Heavy-Chain and Light-Chain Mutations in an Antibody Against an N-Acetyltransferase Domain

The target is an N-acetyltransferase domain-containing protein, with this sequence: MVHLFEGDNMNIEYKETHDFTREQLEELFLSVEWSSGHYPDKLVIAMKNFKTVISAWDGDKLIGMICAMDDGIMNAYVHYLLVNPKYHGLKIGRTLVSMIKEHYKDYLRIAVIAYDKELHFYENCGFEKSKDASPMFITSLWT
The starting antibody, heavy chain then light chain, each numbered sequentially from its first residue: VH: EVQLVQSGAEVKKPGSSVKVSCKASGYTFTSYDMHWVRQAPGQGLEWIGYIAASGSYTKYAQKFQGRVTLTSDKSTSTAYMELSSLRSEDTAVYYCARDDIDYSFMDVWGQGTTVTVSS VL: DIQMTQSPSSLSASVGDRVTITCRASEHIFDILSWYQQKPGKVPKLLIYNANSLEEGVPSRFSGSGSGTDFTLTISSLQPEDVATYYCQHYFRATLTFGQGTRLEIK

Predicted complex (target, then binder):
Amino acid sequence: MVHLFEGDNMNIEYKETHDFTREQLEELFLSVEWSSGHYPDKLVIAMKNFKTVISAWDGDKLIGMICAMDDGIMNAYVHYLLVNPKYHGLKIGRTLVSMIKEHYKDYLRIAVIAYDKELHFYENCGFEKSKDASPMFITSLWT
Amino acid sequence: EVQLVQSGAEVKKPGSSVKVSCKASGYTFTSYDMHWVRQAPGQGLEWIGYIAASGSYTKYAQKFQGRVTLTSDKSTSTAYMELSSLRSEDTAVYYCARDDIDYSFMDVWGQGTTVTVSS
Amino acid sequence: DIQMTQSPSSLSASVGDRVTITCRASEHIFDILSWYQQKPGKVPKLLIYNANSLEEGVPSRFSGSGSGTDFTLTISSLQPEDVATYYCQHYFRATLTFGQGTRLEIK
């Protein structure tokens, strides 16, 4: 069974916590080659300030997360959704979206800004692409 | 057109093995996990397991652990299910069904392969 | 393992009736639930995903509701072509289980 995962060999645990080490965040963000991974000390602070952070774990290893900001009643914005590529195919991303959707079930809007290659994923999670609105940025971090 | 075309009906004796193929066409094979589901005569749907789109891992229902092996061949866009130590209770129609990577539902199903296990 | 229990196991209804089929999960599965239709002699067909999202090409008389452990498939006005067995299915924690099925017949 070289190069194959065993069925039932991997148990993914999900947590709602704001507490992460810089090393955990750095490893996860750089695993998907996101530029925010070069700022792990800022990420530690950012995670404490996101209103909702749901994370996926393989033992003590942080392997995925979804982060959202909100106004407490009407609008939620999902900013980070990432899964370590070594763990693709375990439905972690889909599960994290389901958890955030349940968390915000009574809100009027859950928004995400998706890369074009992710549109199909988010549409299948129940999001609808905007017809005539575009995201606008002032940024040096395009990833 | 997206299609999953399965191999033909099989008649097997108890104790033997069967290998069913599922040839995919009309889509990017490596973008979808492949599930296997069976249905005994007059019974409901029973999930067997899946093989990841990458081919690098499998997950099996507990009932089938140790008797089933799922494999795939990216070069031919074909998935395979092998079930060993066959019993009469394994008589069923066996389906393959695709599931987009990171989805949680099966949108396209194969036509089914009837496997009959009898003395 | 997460068990999926459907109710009723079978029912008969008249054309035009509102039909309700329920599915209960033994654990909280969020909205990670799908509904399938299997007409006699045919392969299963996806109807509903994410508990309440209608698959493309499925008639609008079909709808899904619920989250957590209790889910419902509704046919607002039963048609003759809706004779089938209906299955719920979860896919939580990379494991998948079908309900036992609900056979729907026309009176």
All structures here are models, and every effect on binding is a computed estimate from a model's view of the interface, not a laboratory measurement.

The first mutant carries two light-chain mutations, phenylalanine 30 to tyrosine in CDR-L1 and tyrosine 91 to aspartate in CDR-L3. Versus the starting design, it is predicted to be the stronger binder, so both mutations are carried forward. Phe30 lies against the target's Met99 and Glu102; Tyr30 keeps both contacts and adds the target's Ser98. Tyr91 rests on the target's Lys91, while Asp91 only grazes it. Nearby, light-chain Ile32 gains contact with the target's Arg94. A plausible reason is that tyrosine keeps the aromatic ring and adds a polar hydroxyl, which suits a surface that is part greasy, part polar. The two mutations are not tested apart, so neither can claim the gain.

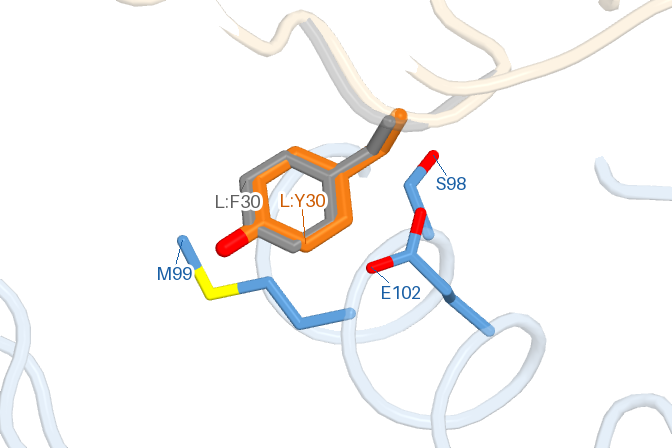
Light-chain phenylalanine 30 to tyrosine, old side chain gray and new one orange, with the target's Ser98, Met99 and Glu102 in blue. The close-ups each come from a single predicted structure, whose polar contacts are dashed; only those that persist from model to model count as bonds in the text.

The next mutant changes two neighbors in CDR-L1: light-chain tyrosine 30 to valine and light-chain aspartate 31 to tryptophan. Relative to the best design so far, the pair is predicted to disfavor complex formation strongly, and it is dropped. Before the change, Tyr30 touches the target's Ser98, Met99 and Glu102, while Asp31 hydrogen-bonds to Ser98 and forms a salt bridge with Lys101. The model cannot place either new side chain reliably, so there are no new contacts to read. Tryptophan has no charge to offer Lys101, which probably contributes, but the share of each mutation is unknown.

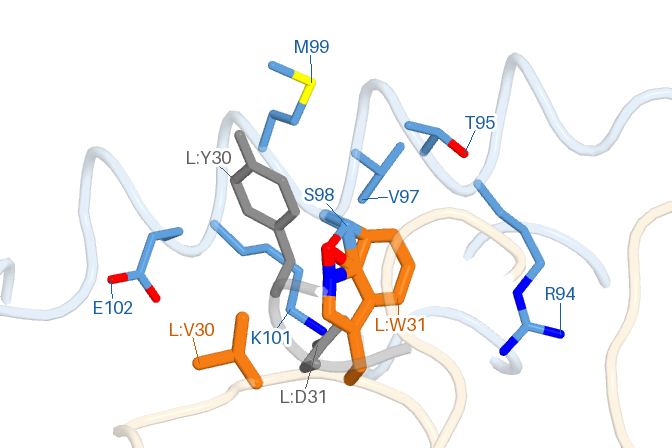
Light-chain tyrosine 30 to valine and aspartate 31 to tryptophan, near the target's Ser98, Met99, Lys101 and Glu102.

The next mutant has one mutation, light-chain aspartate 91 to lysine, in CDR-L3. It is predicted to bind much less strongly than the best design so far, and Asp91 stays. Asp91 makes only slight contact with the target's Lys91, and the position of the new lysine is uncertain. The likely problem is charge: the mutation puts a positive side chain close to the target's own lysine, and like charges repel.

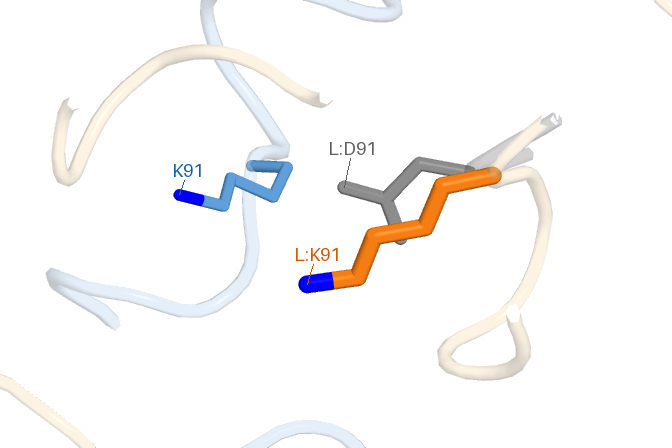
Light-chain aspartate 91 to lysine, near the target's Lys91.

The next mutant combines light-chain aspartate 31 to glutamate in CDR-L1 with light-chain phenylalanine 92 to valine in CDR-L3. Following these mutations, the complex with the target is predicted to be far less stable, and neither is kept. Asp31 pairs with the target's Lys101 and hydrogen-bonds to Ser98; Phe92 sits against the target's Thr95 and Met99. Neither replacement is placed with confidence. Glutamate keeps the negative charge, so loss of charge cannot be the explanation here. Valine is smaller than phenylalanine and offers less surface to Thr95 and Met99, which may matter, but the two effects are not separated.

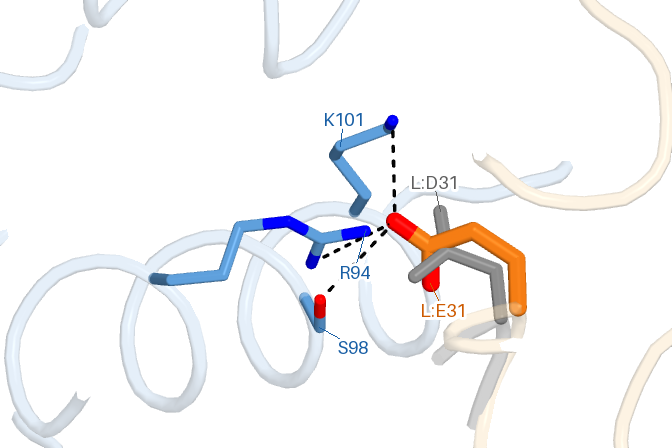
Light-chain aspartate 31 to glutamate, near the target's Arg94, Ser98 and Lys101.

Now take two mutations in CDR-H3, heavy-chain aspartate 99 to glutamate and heavy-chain aspartate 102 to methionine. With both in place, predicted binding to the target gets much worse, and the best design so far is unchanged. Glu99 keeps the salt bridge that Asp99 makes with the target's Lys91. Asp102 lightly touches the target's Lys91 and Arg94, whereas Met102 lies against Phe121. Heavy-chain Asp100, itself unmutated, loses its hydrogen bond to the target's His120. That loss may be part of the story, but the contacts do not account for so large a drop.

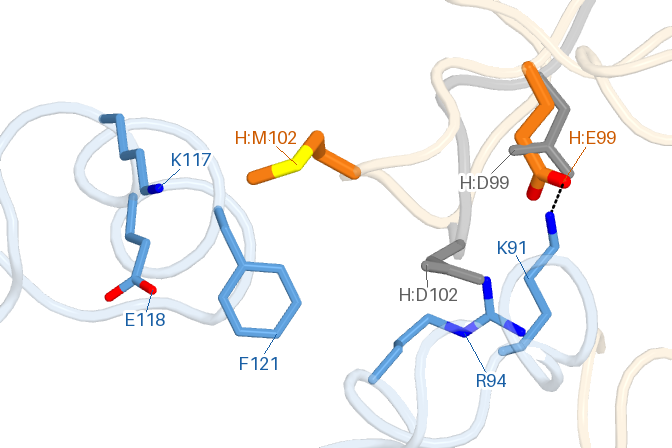
Heavy-chain aspartate 99 to glutamate and aspartate 102 to methionine, the old binder laid onto the new pose, with the target's Lys91, Arg94 and Phe121.

The next mutant joins heavy-chain phenylalanine 105 to tyrosine, in CDR-H3, with light-chain isoleucine 32 to tryptophan, in CDR-L1. Versus the best design so far, it is predicted to be a far weaker binder, and both mutations are dropped. Phe105 rests on the target's Asn124, and Tyr105 hydrogen-bonds to it instead. Ile32 touches the target's Arg94, Thr95 and Ser98; Trp32 touches Lys91, Arg94 and Thr95 and hydrogen-bonds to Ser98. Elsewhere, heavy-chain Tyr50 loses its hydrogen bond to the backbone of the target's Gly89, heavy-chain Tyr57 loses Leu90, and light-chain Phe92 loses Thr95. Perhaps the bulk of tryptophan disturbs these neighbors, though this mutant alone cannot show it.

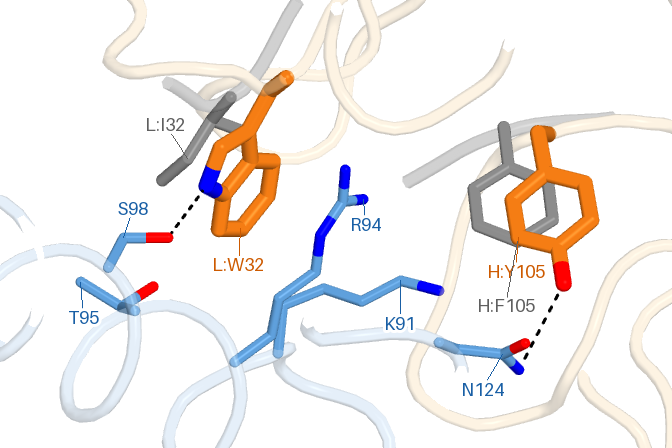
Heavy-chain phenylalanine 105 to tyrosine and light-chain isoleucine 32 to tryptophan, near the target's Lys91, Arg94, Thr95, Ser98 and Asn124.

The next mutant has two heavy-chain mutations, lysine 59 to histidine in CDR-H2 and tyrosine 103 to glutamine in CDR-H3. Relative to the best design so far, they are predicted to leave complex formation about where it was, and they are not carried forward. Lys59 has only a marginal contact with the target's Asp8; His59 hydrogen-bonds to Asn9 and lies against it. At position 103, tyrosine and glutamine both touch the target's Asn124, and both hydrogen-bond to Lys91 through their own backbone. Since that bond does not use the side chain, it is unsurprising that it survives the swap.

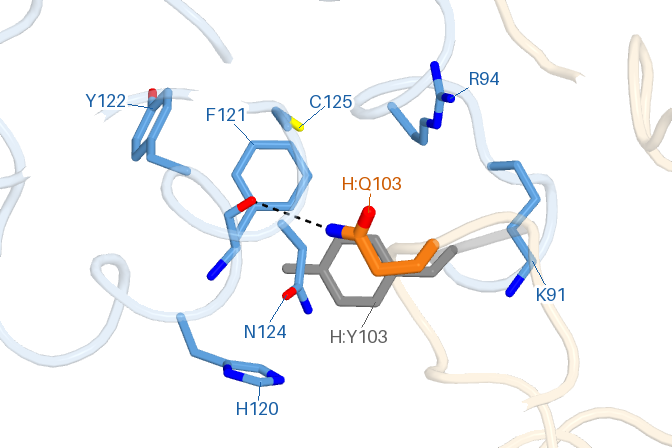
Heavy-chain tyrosine 103 to glutamine, near the target's Lys91, His120 and Asn124.

The next mutant returns to CDR-L1 with light-chain tyrosine 30 to glutamate. It is predicted to bind far less strongly than the best design so far, and Tyr30 is retained. Tyr30 covers the target's Ser98, Met99 and Glu102, and no dependable position is found for the glutamate. The new side chain gives up the aromatic ring and brings a negative charge toward the target's Glu102, which probably repels it.

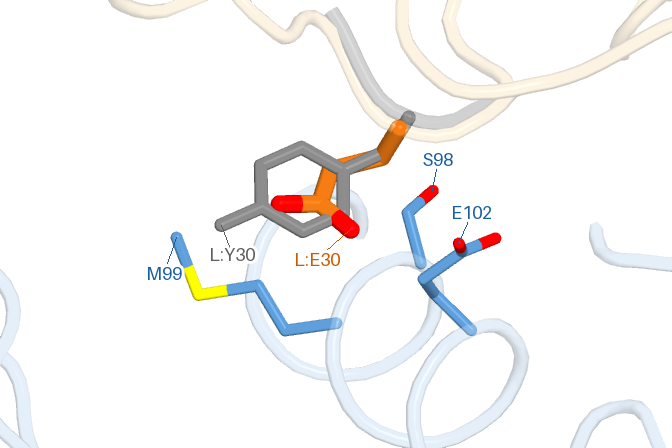
Light-chain tyrosine 30 to glutamate, near the target's Ser98, Met99 and Glu102.

The next mutant makes light-chain isoleucine 32 to tryptophan on its own. Following this mutation, the complex with the target is predicted to be far less stable, and Ile32 stays. Trp32 again contacts the target's Lys91, Arg94 and Thr95 and hydrogen-bonds to Ser98, but the whole binding pose shifts. Heavy-chain Ser104 gains a hydrogen bond to Lys91, while heavy-chain Asp33 loses its salt bridge with that lysine, Tyr50 its bond to the Gly89 backbone, and Tyr57 its contact with Leu90. So tryptophan 32 is harmful by itself in the model, most likely because it is too large for this spot.

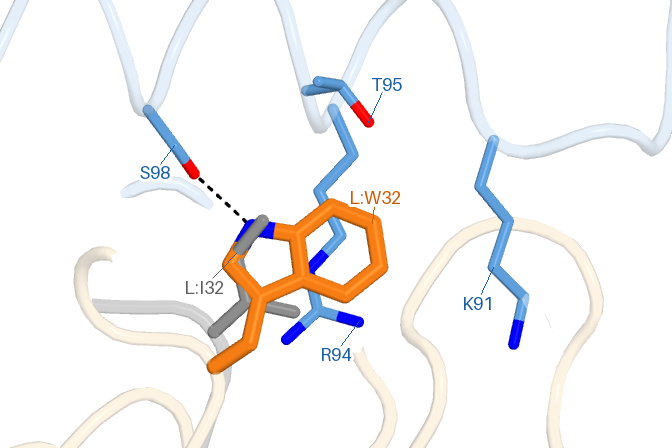
Light-chain isoleucine 32 to tryptophan, near the target's Lys91, Arg94, Thr95 and Ser98.

Now consider heavy-chain aspartate 100 to glutamate, in CDR-H3, together with light-chain isoleucine 32 to tyrosine, in CDR-L1. With these two, predicted binding gets much worse, and neither is adopted. Asp100 hydrogen-bonds to the target's His120 and Asn124, and Ile32 sits on Arg94, Thr95 and Ser98. Neither new side chain has a trustworthy position. Tyrosine, like tryptophan, is bulkier than isoleucine, which may again be a difficulty, but the longer glutamate could be equally to blame.

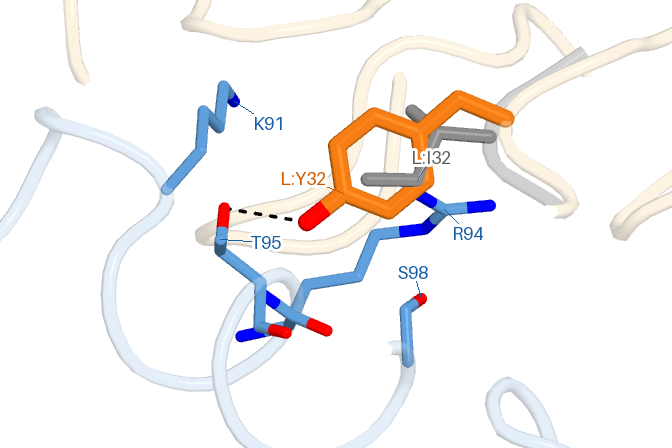
Light-chain isoleucine 32 to tyrosine, near the target's Lys91, Arg94, Thr95 and Ser98.

The next mutant carries heavy-chain aspartate 102 to glutamine and heavy-chain tyrosine 103 to glutamate, both in CDR-H3. Versus the best design so far, it is predicted to be the weaker binder, and it is set aside. Gln102 moves onto the target's Phe121. Glu103 keeps the backbone hydrogen bond to Lys91 and the contact with Asn124, and adds hydrogen bonds to His120 and Asn124. Meanwhile heavy-chain Asp100 loses its bond to His120. The contacts show both gains and losses, and they do not settle why the balance is unfavorable.

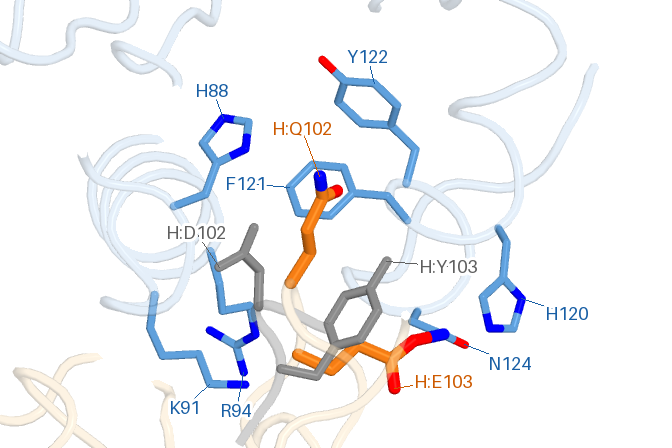
Heavy-chain aspartate 102 to glutamine and tyrosine 103 to glutamate, near the target's Lys91, His120, Phe121 and Asn124.

The next mutant is light-chain tyrosine 30 to glutamine, in CDR-L1. Relative to the best design so far, it is predicted to disfavor complex formation strongly, so Tyr30 remains. As before, Tyr30 touches the target's Ser98, Met99 and Glu102, and the replacement cannot be placed with confidence. Glutamine is uncharged, so repulsion is not needed for a loss here; the missing aromatic ring is the likelier cause.

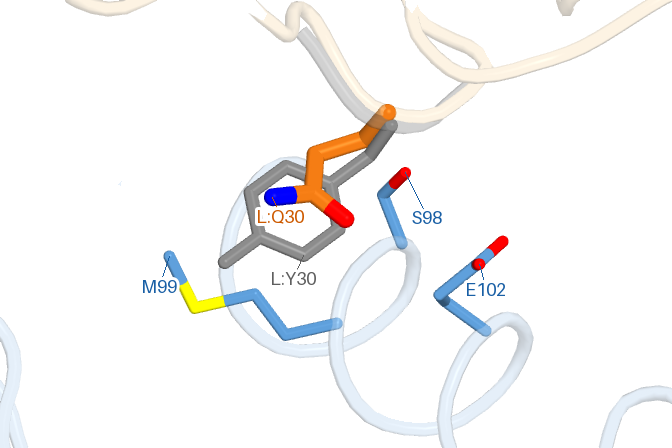
Light-chain tyrosine 30 to glutamine, near the target's Ser98, Met99 and Glu102.

The next mutant pairs heavy-chain tyrosine 57 to isoleucine, in CDR-H2, with light-chain arginine 93 to glutamine, in CDR-L3. It is predicted to bind more strongly than the best design so far, and both mutations are carried forward. Ile57 keeps the contact that Tyr57 makes with the target's Leu90, a match of one nonpolar side chain with another. Arg93 has no lasting contact with the target, and Gln93 only skims Ile12 and Tyr14. Heavy-chain Lys59 gains a hydrogen bond to the backbone of the target's Met10, while heavy-chain Phe105 loses Asn124. Which mutation brings the gain is not resolved.

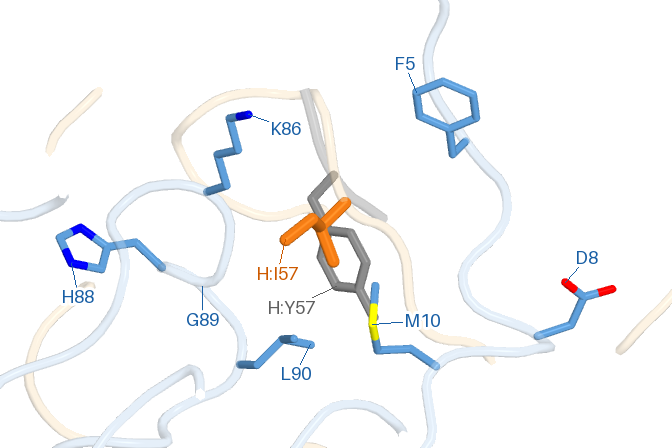
Heavy-chain tyrosine 57 to isoleucine, near the target's Phe5, Met10, Gly89 and Leu90.

The next mutant is light-chain isoleucine 32 to methionine, in CDR-L1. Following this mutation, the complex with the target is predicted to be more stable, and Met32 is carried forward. Met32 touches the same three target residues as Ile32: Arg94, Thr95 and Ser98. Heavy-chain Tyr103 gains a hydrogen bond to the backbone of the target's Asn124, and light-chain Ala94 gains contact with Lys91. Methionine is nonpolar like isoleucine but more flexible, which may let it settle here without the bulk of an aromatic ring.

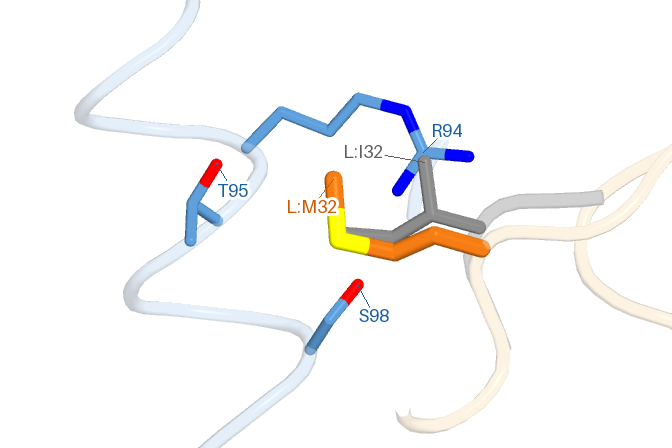
Light-chain isoleucine 32 to methionine, near the target's Arg94, Thr95 and Ser98.

This mutant is the best design overall, and it is predicted to be far better than the start. It carries heavy-chain isoleucine 57 and light-chain tyrosine 30, methionine 32, aspartate 91 and glutamine 93: VH: EVQLVQSGAEVKKPGSSVKVSCKASGYTFTSYDMHWVRQAPGQGLEWIGYIAASGSITKYAQKFQGRVTLTSDKSTSTAYMELSSLRSEDTAVYYCARDDIDYSFMDVWGQGTTVTVSS VL: DIQMTQSPSSLSASVGDRVTITCRASEHIYDMLSWYQQKPGKVPKLLIYNANSLEEGVPSRFSGSGSGTDFTLTISSLQPEDVATYYCQHDFQATLTFGQGTRLEIK

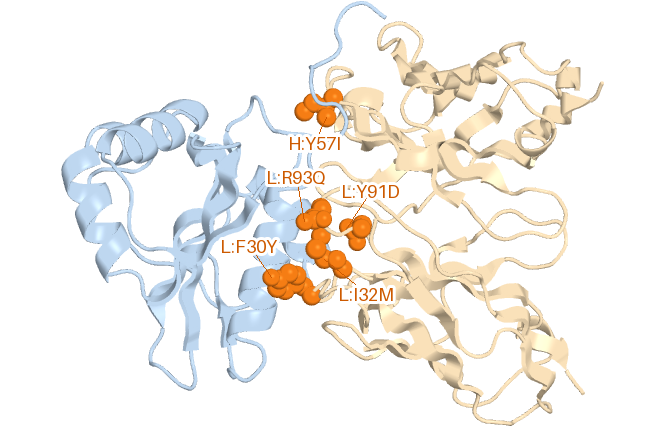
The whole final complex, target pale blue and binder pale orange, with the side chains that differ from the start as orange spheres.

What, then, does this target want from a binder? Its site is rich in positive charge, and the predictions favor acidic side chains facing it. In the final model, heavy-chain Asp33 and Asp99 pair with the target's Lys91, light-chain Asp31 with Lys101, and light-chain Asp91 with Arg94. A lysine at light-chain 91 is best avoided. Heavy-chain Asp100 and Asp102 and light-chain Asp31 are safest left alone: every mutant that changes them is predicted to be worse, even with glutamate at 100 or 31, though always alongside a second mutation.

Light-chain position 30 wants an aromatic ring against Met99 and Glu102; glutamate and glutamine each fail there alone. Light-chain position 32 wants a slim, nonpolar side chain, methionine over isoleucine, and not tryptophan; tyrosine also looks doubtful, though it is tried only with a second mutation. Light-chain Phe92, against Thr95 and Met99, is probably worth keeping, on similarly shared evidence. At heavy-chain 57, a nonpolar isoleucine suits Leu90, though its gain is shared with light-chain glutamine 93. Heavy-chain position 103 seems more forgiving, since glutamine there, alongside histidine 59, costs little. A final caution is that new contacts are not enough: tryptophan 32 gains a hydrogen bond, yet the predicted complex suffers as contacts elsewhere are lost.